Designing a minibinder against the nucleoid-associated protein DRP44_00680

This site mixes water-shunning phenylalanines and methionines with charged lysines and carboxylates, mostly along helices. A binder must cover the oily side chains without stranding the charged ones away from water. The target is DRP44_00680 from a candidate division TA06 bacterium, possibly just one domain of it, and the binder has 72 residues. All structures and binding outcomes here are computed, not measured.

Target: MFDDIFKKAKEFKEKLDKMQQELENETFETIVGGGLIKIISNGKGDILSIDIDESLLSPDKKELLSGLIISGLQSSQEKVKHITEEKMKDLQINLPGFPFGYEHN

Starting binder: SKSREERELDRAEEEFKREFRRAEENGRLSPEQAEEAESLMRDLERLRRQGGFEPLARIYSLFASIFAKAND

Here is the predicted structure of the unmutated complex.
């Protein structure tokens, strides 16, 4: 009983590792402020670059710049959440011997 | 302040941990099996940081249910 459960857990863990490798290589762009801030992220949530328009690089733009960066990072995090959810849904569907969801028959 | 999805994840994780501890305390797990469950939990915790709370909660609940049945 427990041996079979742990065999399934090992198979699931292998699929998780593969999923995380795919997410690491899946990049996307987040744009805020009408193009003034562009953020490149990957599906694991790593921030790879932030491009800041020069019009934001003056002392009187400090609060605007900070607000746009926060907004961009929040938007990027929502995309990571969505991408992760979709990948995990696909993972659950493709697990041999596991029912969809936690319901059992 | 936690979202509903995050609270559901916390409950599912606690359910799994409870069933895992029950199996451990009853001597039902080899050292290798206990280590494998710990390794799985570390992977799920890393995944939690990516914000997929609802499907992660379903995964914890699935394993909790399977462990509960085996603990019967």

Each step changes the parent, meaning the best binder so far, and is compared with it.

Step 1. What do A23L, L29F, R58W and A70F do together?

Prediction: They greatly impair binding, and no reliable complex emerges. Binder A23, L29 and A70 all touch target F2 in the parent, so enlarging them may crowd it. R58, on helix 3, only grazes the target.

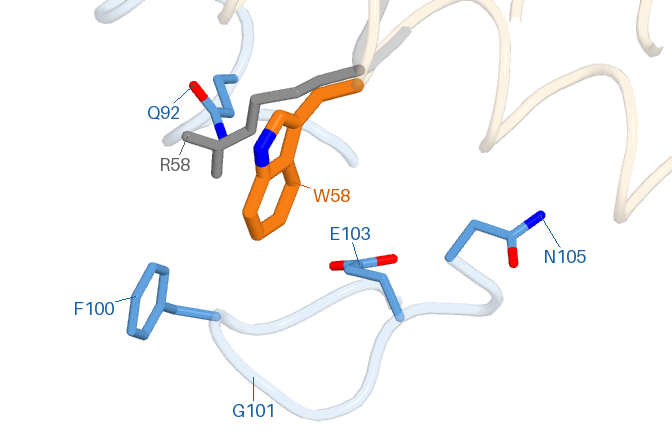
R58W near target Q92 and F100, with the old side chain gray, the new one orange and target residues blue. Each close-up shows one of several predicted models, with close polar atoms joined by dashes; the text follows the consensus of the predictions, so the two can differ.

Step 2. How does the binder fare with R28F, E36Q, L47W and R58Y?

Prediction: It ranks far worse, with no dependable placement. The parent's L47, on helix 2, nestles against target L16, M19 and M88. Tryptophan may not fit there, though the other changes could also be responsible.

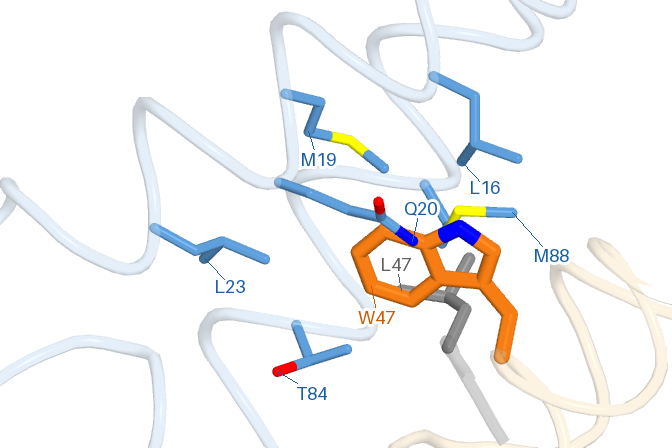
L47W with target L16, M19 and M88.

Step 3. What follows from Q33R and Q50V, both on helix 2?

Prediction: The variant underperforms in silico. Binder R33 turns a hydrogen bond to target D3 into a salt bridge. V50 still touches target V80 and T84, but cannot make glutamine's hydrogen bonds to Q20 and T84. Neither change's share is isolated.

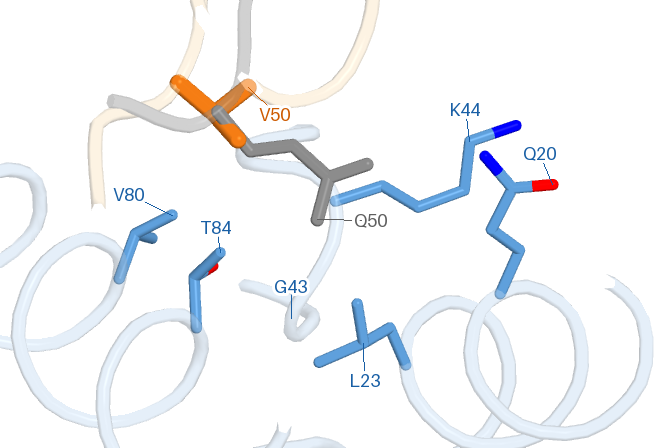
Q50V with target Q20, V80 and T84.

Step 4. What about P55H with F63N, on helix 3?

Prediction: A much weaker binder is expected, and its position is uncertain. The parent's P55 rests against target E85 and M88, and its F63 against target A9, F12 and F98. Small, polar asparagine probably covers that oily patch poorly.

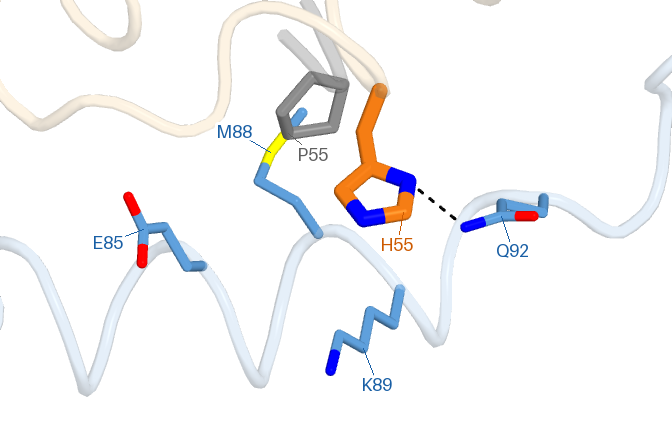
P55H with target E85, M88 and Q92.

Step 5. How do Q33T and L40F compare with the parent?

Prediction: They rank far worse and yield no trustworthy complex. Threonine shortens the side chain reaching target D3 and F6, while phenylalanine adds bulk on helix 2 where leucine meets target F12. Either could disturb the fit.

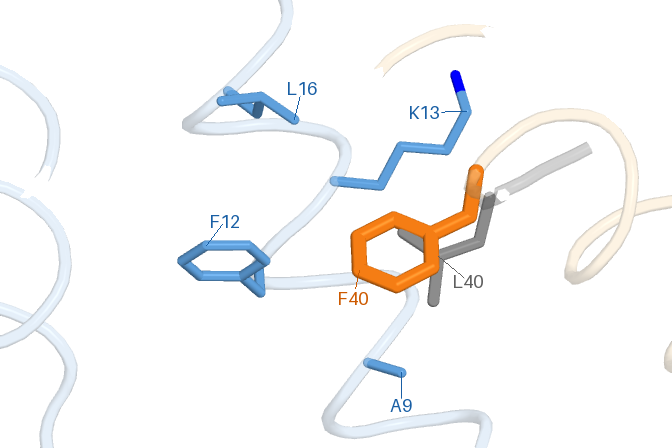
L40F with target A9, F12 and K13.

Step 6. What happens with E36D, Q50Y, R58I and N71L?

Prediction: Binding is severely impaired, leaving the arrangement unresolved. Aspartate shortens the side chain lying against target F6, and tyrosine brings a bulky ring toward target V80 and T84. Binder R58 and N71 have only marginal contacts to lose.

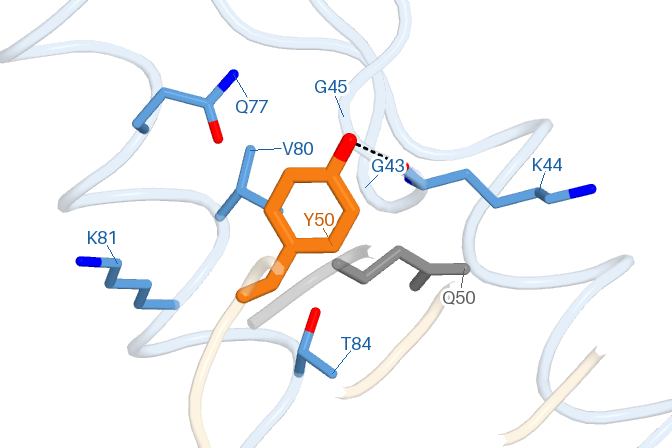
Q50Y with target K44, V80 and T84.

Step 7. And Q33I paired with E36D?

Prediction: The pair underperforms badly in silico, without a credible binding mode. Both original side chains lie against target F6. Their shorter replacements are also less favorable to a helix, which might unsettle this stretch.

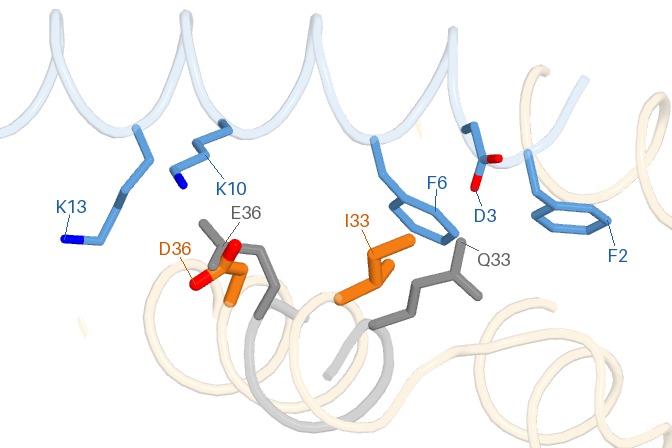
Q33I and E36D with target D3, F6 and K10.

Step 8. What is the effect of G52V and I66K?

Prediction: They improve binding, and this variant becomes the parent. In the loop before helix 3, valine rests on target T84 and E85, which glycine hardly reaches. Binder K66 keeps contact with target I5 and adds a hydrogen bond to the target's G97 backbone. Both plausibly help, even as binder Q50 trades its bond to target Q20 for one to the K44 backbone.

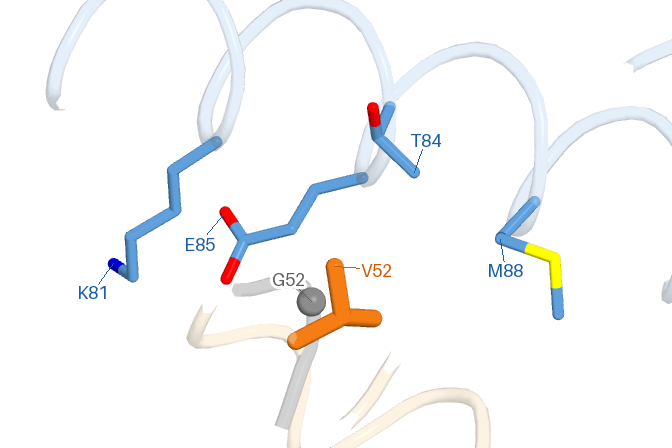
G52V with target T84, E85 and M88.

Step 9. How do V52N and F67N fare?

Prediction: They rank far worse, and the binder cannot be placed reliably. The parent's V52 covers target T84 and E85, while F67, on helix 3, meets target F2, I5 and F6. Two polar amides probably replace that hydrophobic surface poorly.

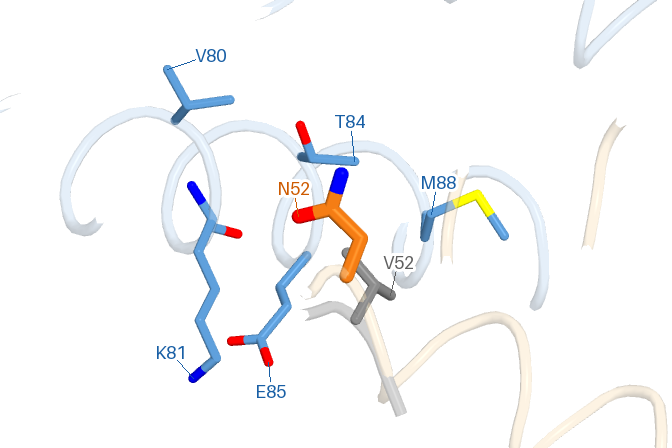
V52N, laid onto the earlier design's pose, with target T84 and E85.

Step 10. What comes of Q33I with Q50K?

Prediction: A weaker binder is expected. Binder K50 preserves the bond to the target's K44 backbone. I33 touches target F2 and F6 but cannot hydrogen-bond to D3. Binder L29, A37 and F67 all lose contact with target F6, which may be the real cost.

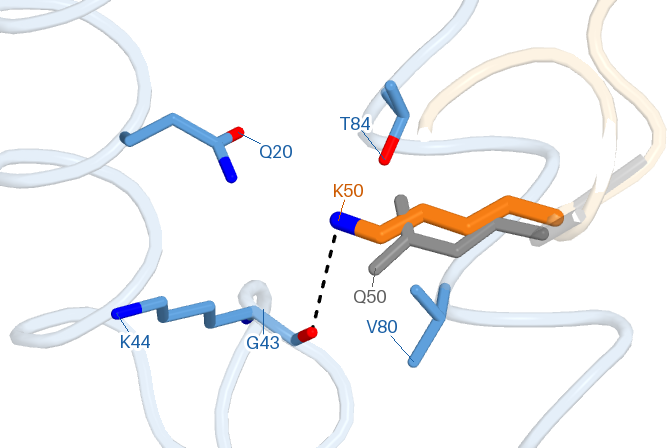
Q50K with target Q20, K44 and T84.

Step 11. What do A37Y and F67Y do?

Prediction: They impair binding. Binder Y67 retains target F2, I5 and F6, but Y37, on helix 2, loses alanine's contact with F6 and finds no steady partner. Neighboring contacts with target F2, D3 and F6 also vanish, suggesting too little room for the added bulk.

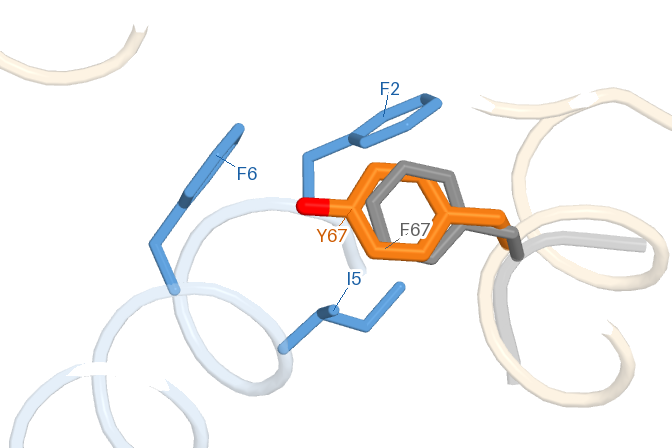
F67Y with target F2, I5 and F6.

Step 12. What results from E36L, R46Q, Q50V and F63Y?

Prediction: The set outperforms in silico and is carried forward. Glutamate at binder position 36 touches only target F6, whereas leucine also reaches A9, K10 and K13, plausibly using the lysines' hydrocarbon stems. Binder V50 swaps a hydrogen bond for contact with target V80 and T84. Y63 keeps target I5 and A9, and Q46 still just brushes target Q20. Q50V also appears in step 3, so its value may depend on its companions.

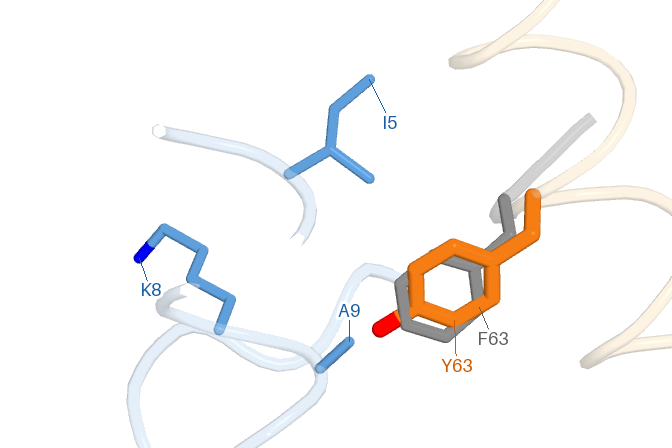
F63Y with target I5, K8 and A9.

Step 13. How do R28M, L29Y, L40Y and L47S rank?

Prediction: Far worse, with no convincing complex. Three leucines disappear, which in the parent meet target F2 and F6, F12 and K13, and M19 and M88, respectively. The tyrosines may be too large and serine too small and polar.

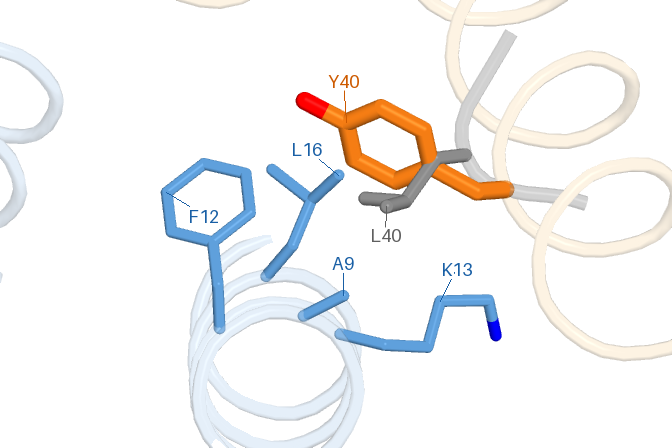
L40Y with target F12, K13 and L16.

Step 14. What about Q33N and P55N?

Prediction: Binding is about unchanged, and the parent stays. Binder N33 keeps target F6 but drops the bond to D3, suggesting that bond is dispensable. N55 preserves both contact with target M88 and hydrogen bonding to Q92.

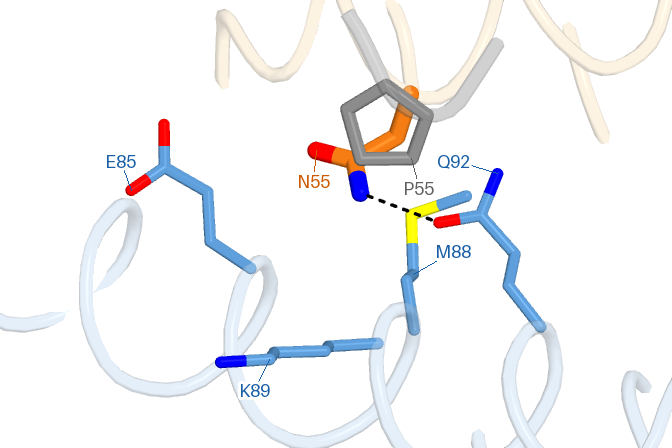
P55N with target M88 and Q92.

Step 15. What follows from L47I and L56R?

Prediction: A far weaker binder is expected. Leucine at binder position 47 sits against target M19 and M88, which isoleucine merely skims, perhaps because it branches closer to the backbone. Binder R56, on helix 3, loses leucine's faint contact with target M88 and finds no lasting substitute.

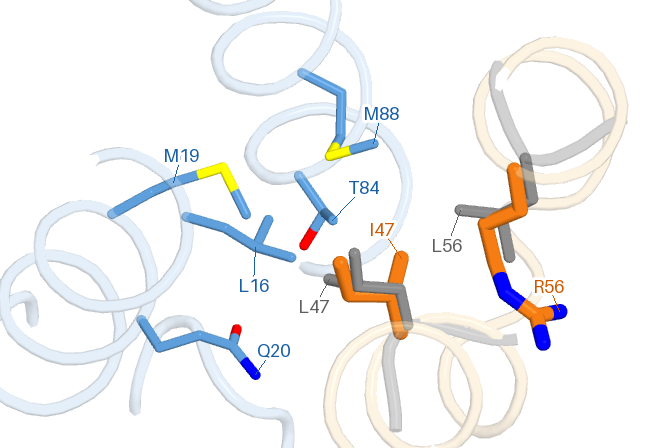
L47I and L56R with target L16, M19 and M88.

Step 16. What is the effect of R28L and R58N?

Prediction: The variant ranks about level, so the parent is retained. In the binder's loop, L28 touches target F2 as arginine does, and N58 remains only loosely near target Q92. Neither positive charge appears essential.

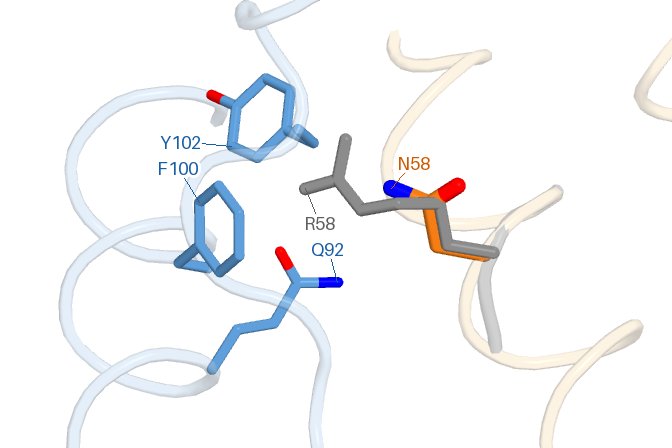
R58N with target Q92, F100 and Y102.

Step 17. How does the binder fare with L40I and I59Q?

Prediction: It ranks better and becomes the parent. Binder I40 keeps target F12 and K13 and adds A9. Q59, on helix 3, keeps target F12, reaches F98 and hydrogen-bonds to Q92, so glutamine seems suited to this border between oily and polar surface. The pair gains even though binder L47 loses target M88 and binder E54 approaches the like-charged target E85.

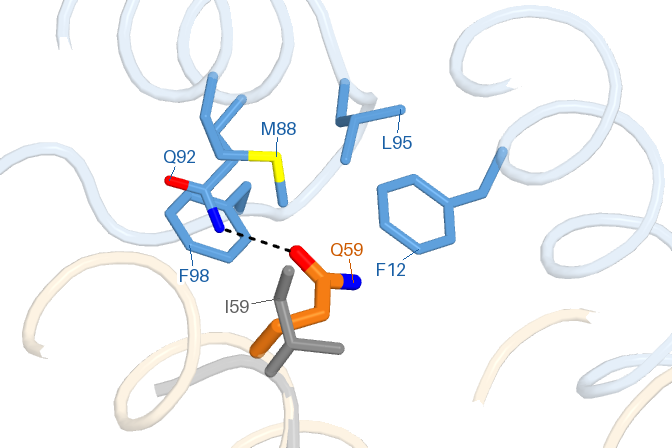
I59Q with target F12, Q92 and F98.

Step 18. What do P55E and Y63F do?

Prediction: They impair binding, and the parent stands. Binder E55 puts a negative charge beside target E85 and loses proline's contact with K89 and backbone bond to Q92. F63 touches target F12 instead of I5, while binder R58 and Q59 lose target F98. Repulsion is a plausible cause, since neutral asparagine at 55 is tolerated in step 14, but it is not isolated.

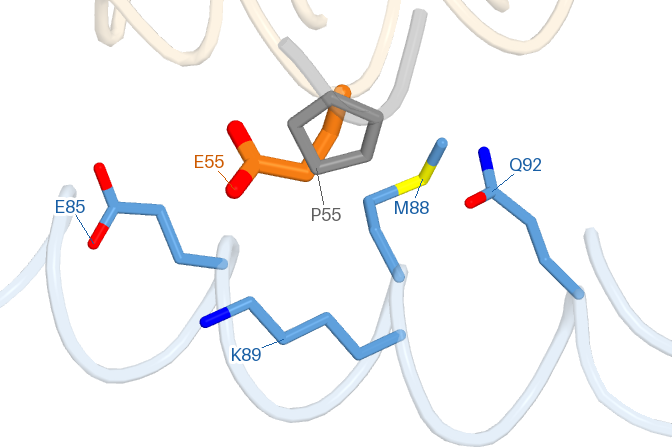
P55E with target E85, K89 and Q92.

The best design comes from step 17 and carries E36L, L40I, R46Q, Q50V, G52V, I59Q, F63Y and I66K. It is predicted to bind far better than the start, with a confidently modelled interface.

Final binder: SKSREERELDRAEEEFKREFRRAEENGRLSPEQAELAESIMRDLEQLRRVGVFEPLARQYSLYASKFAKAND

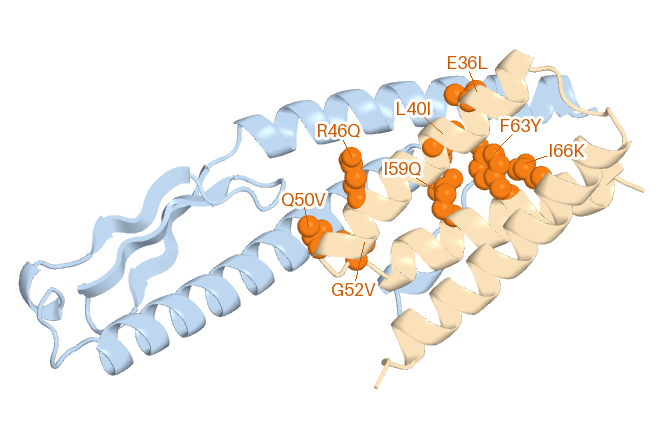
The final complex, with the target pale blue, the binder pale orange and side chains that differ from the start as orange spheres.

The predictions favor close hydrophobic coverage with well-placed polar groups at its edges, although changes always come in groups and individual roles are inferred. Around target F2, I5 and F6, they favor binder L29, an aromatic ring at 67 and small residues at 23, 37 and 70. Along target A9 to M19, they favor medium aliphatic side chains at binder 36, 40 and 47, especially leucine at 47, with D43 forming a salt bridge to target K13.

Valines at binder 50 and 52 suit target V80, T84 and E85. Binder Q59 joins the target's aromatic patch to Q92, while Y63 and K66 cover target I5. Binder positions 28 and 58 allow some variety.

The predictions disfavor bulky rings at binder 37, 40 and 47, small polar replacements for the rings at 63 and 67, and a negative charge at 55 beside target E85.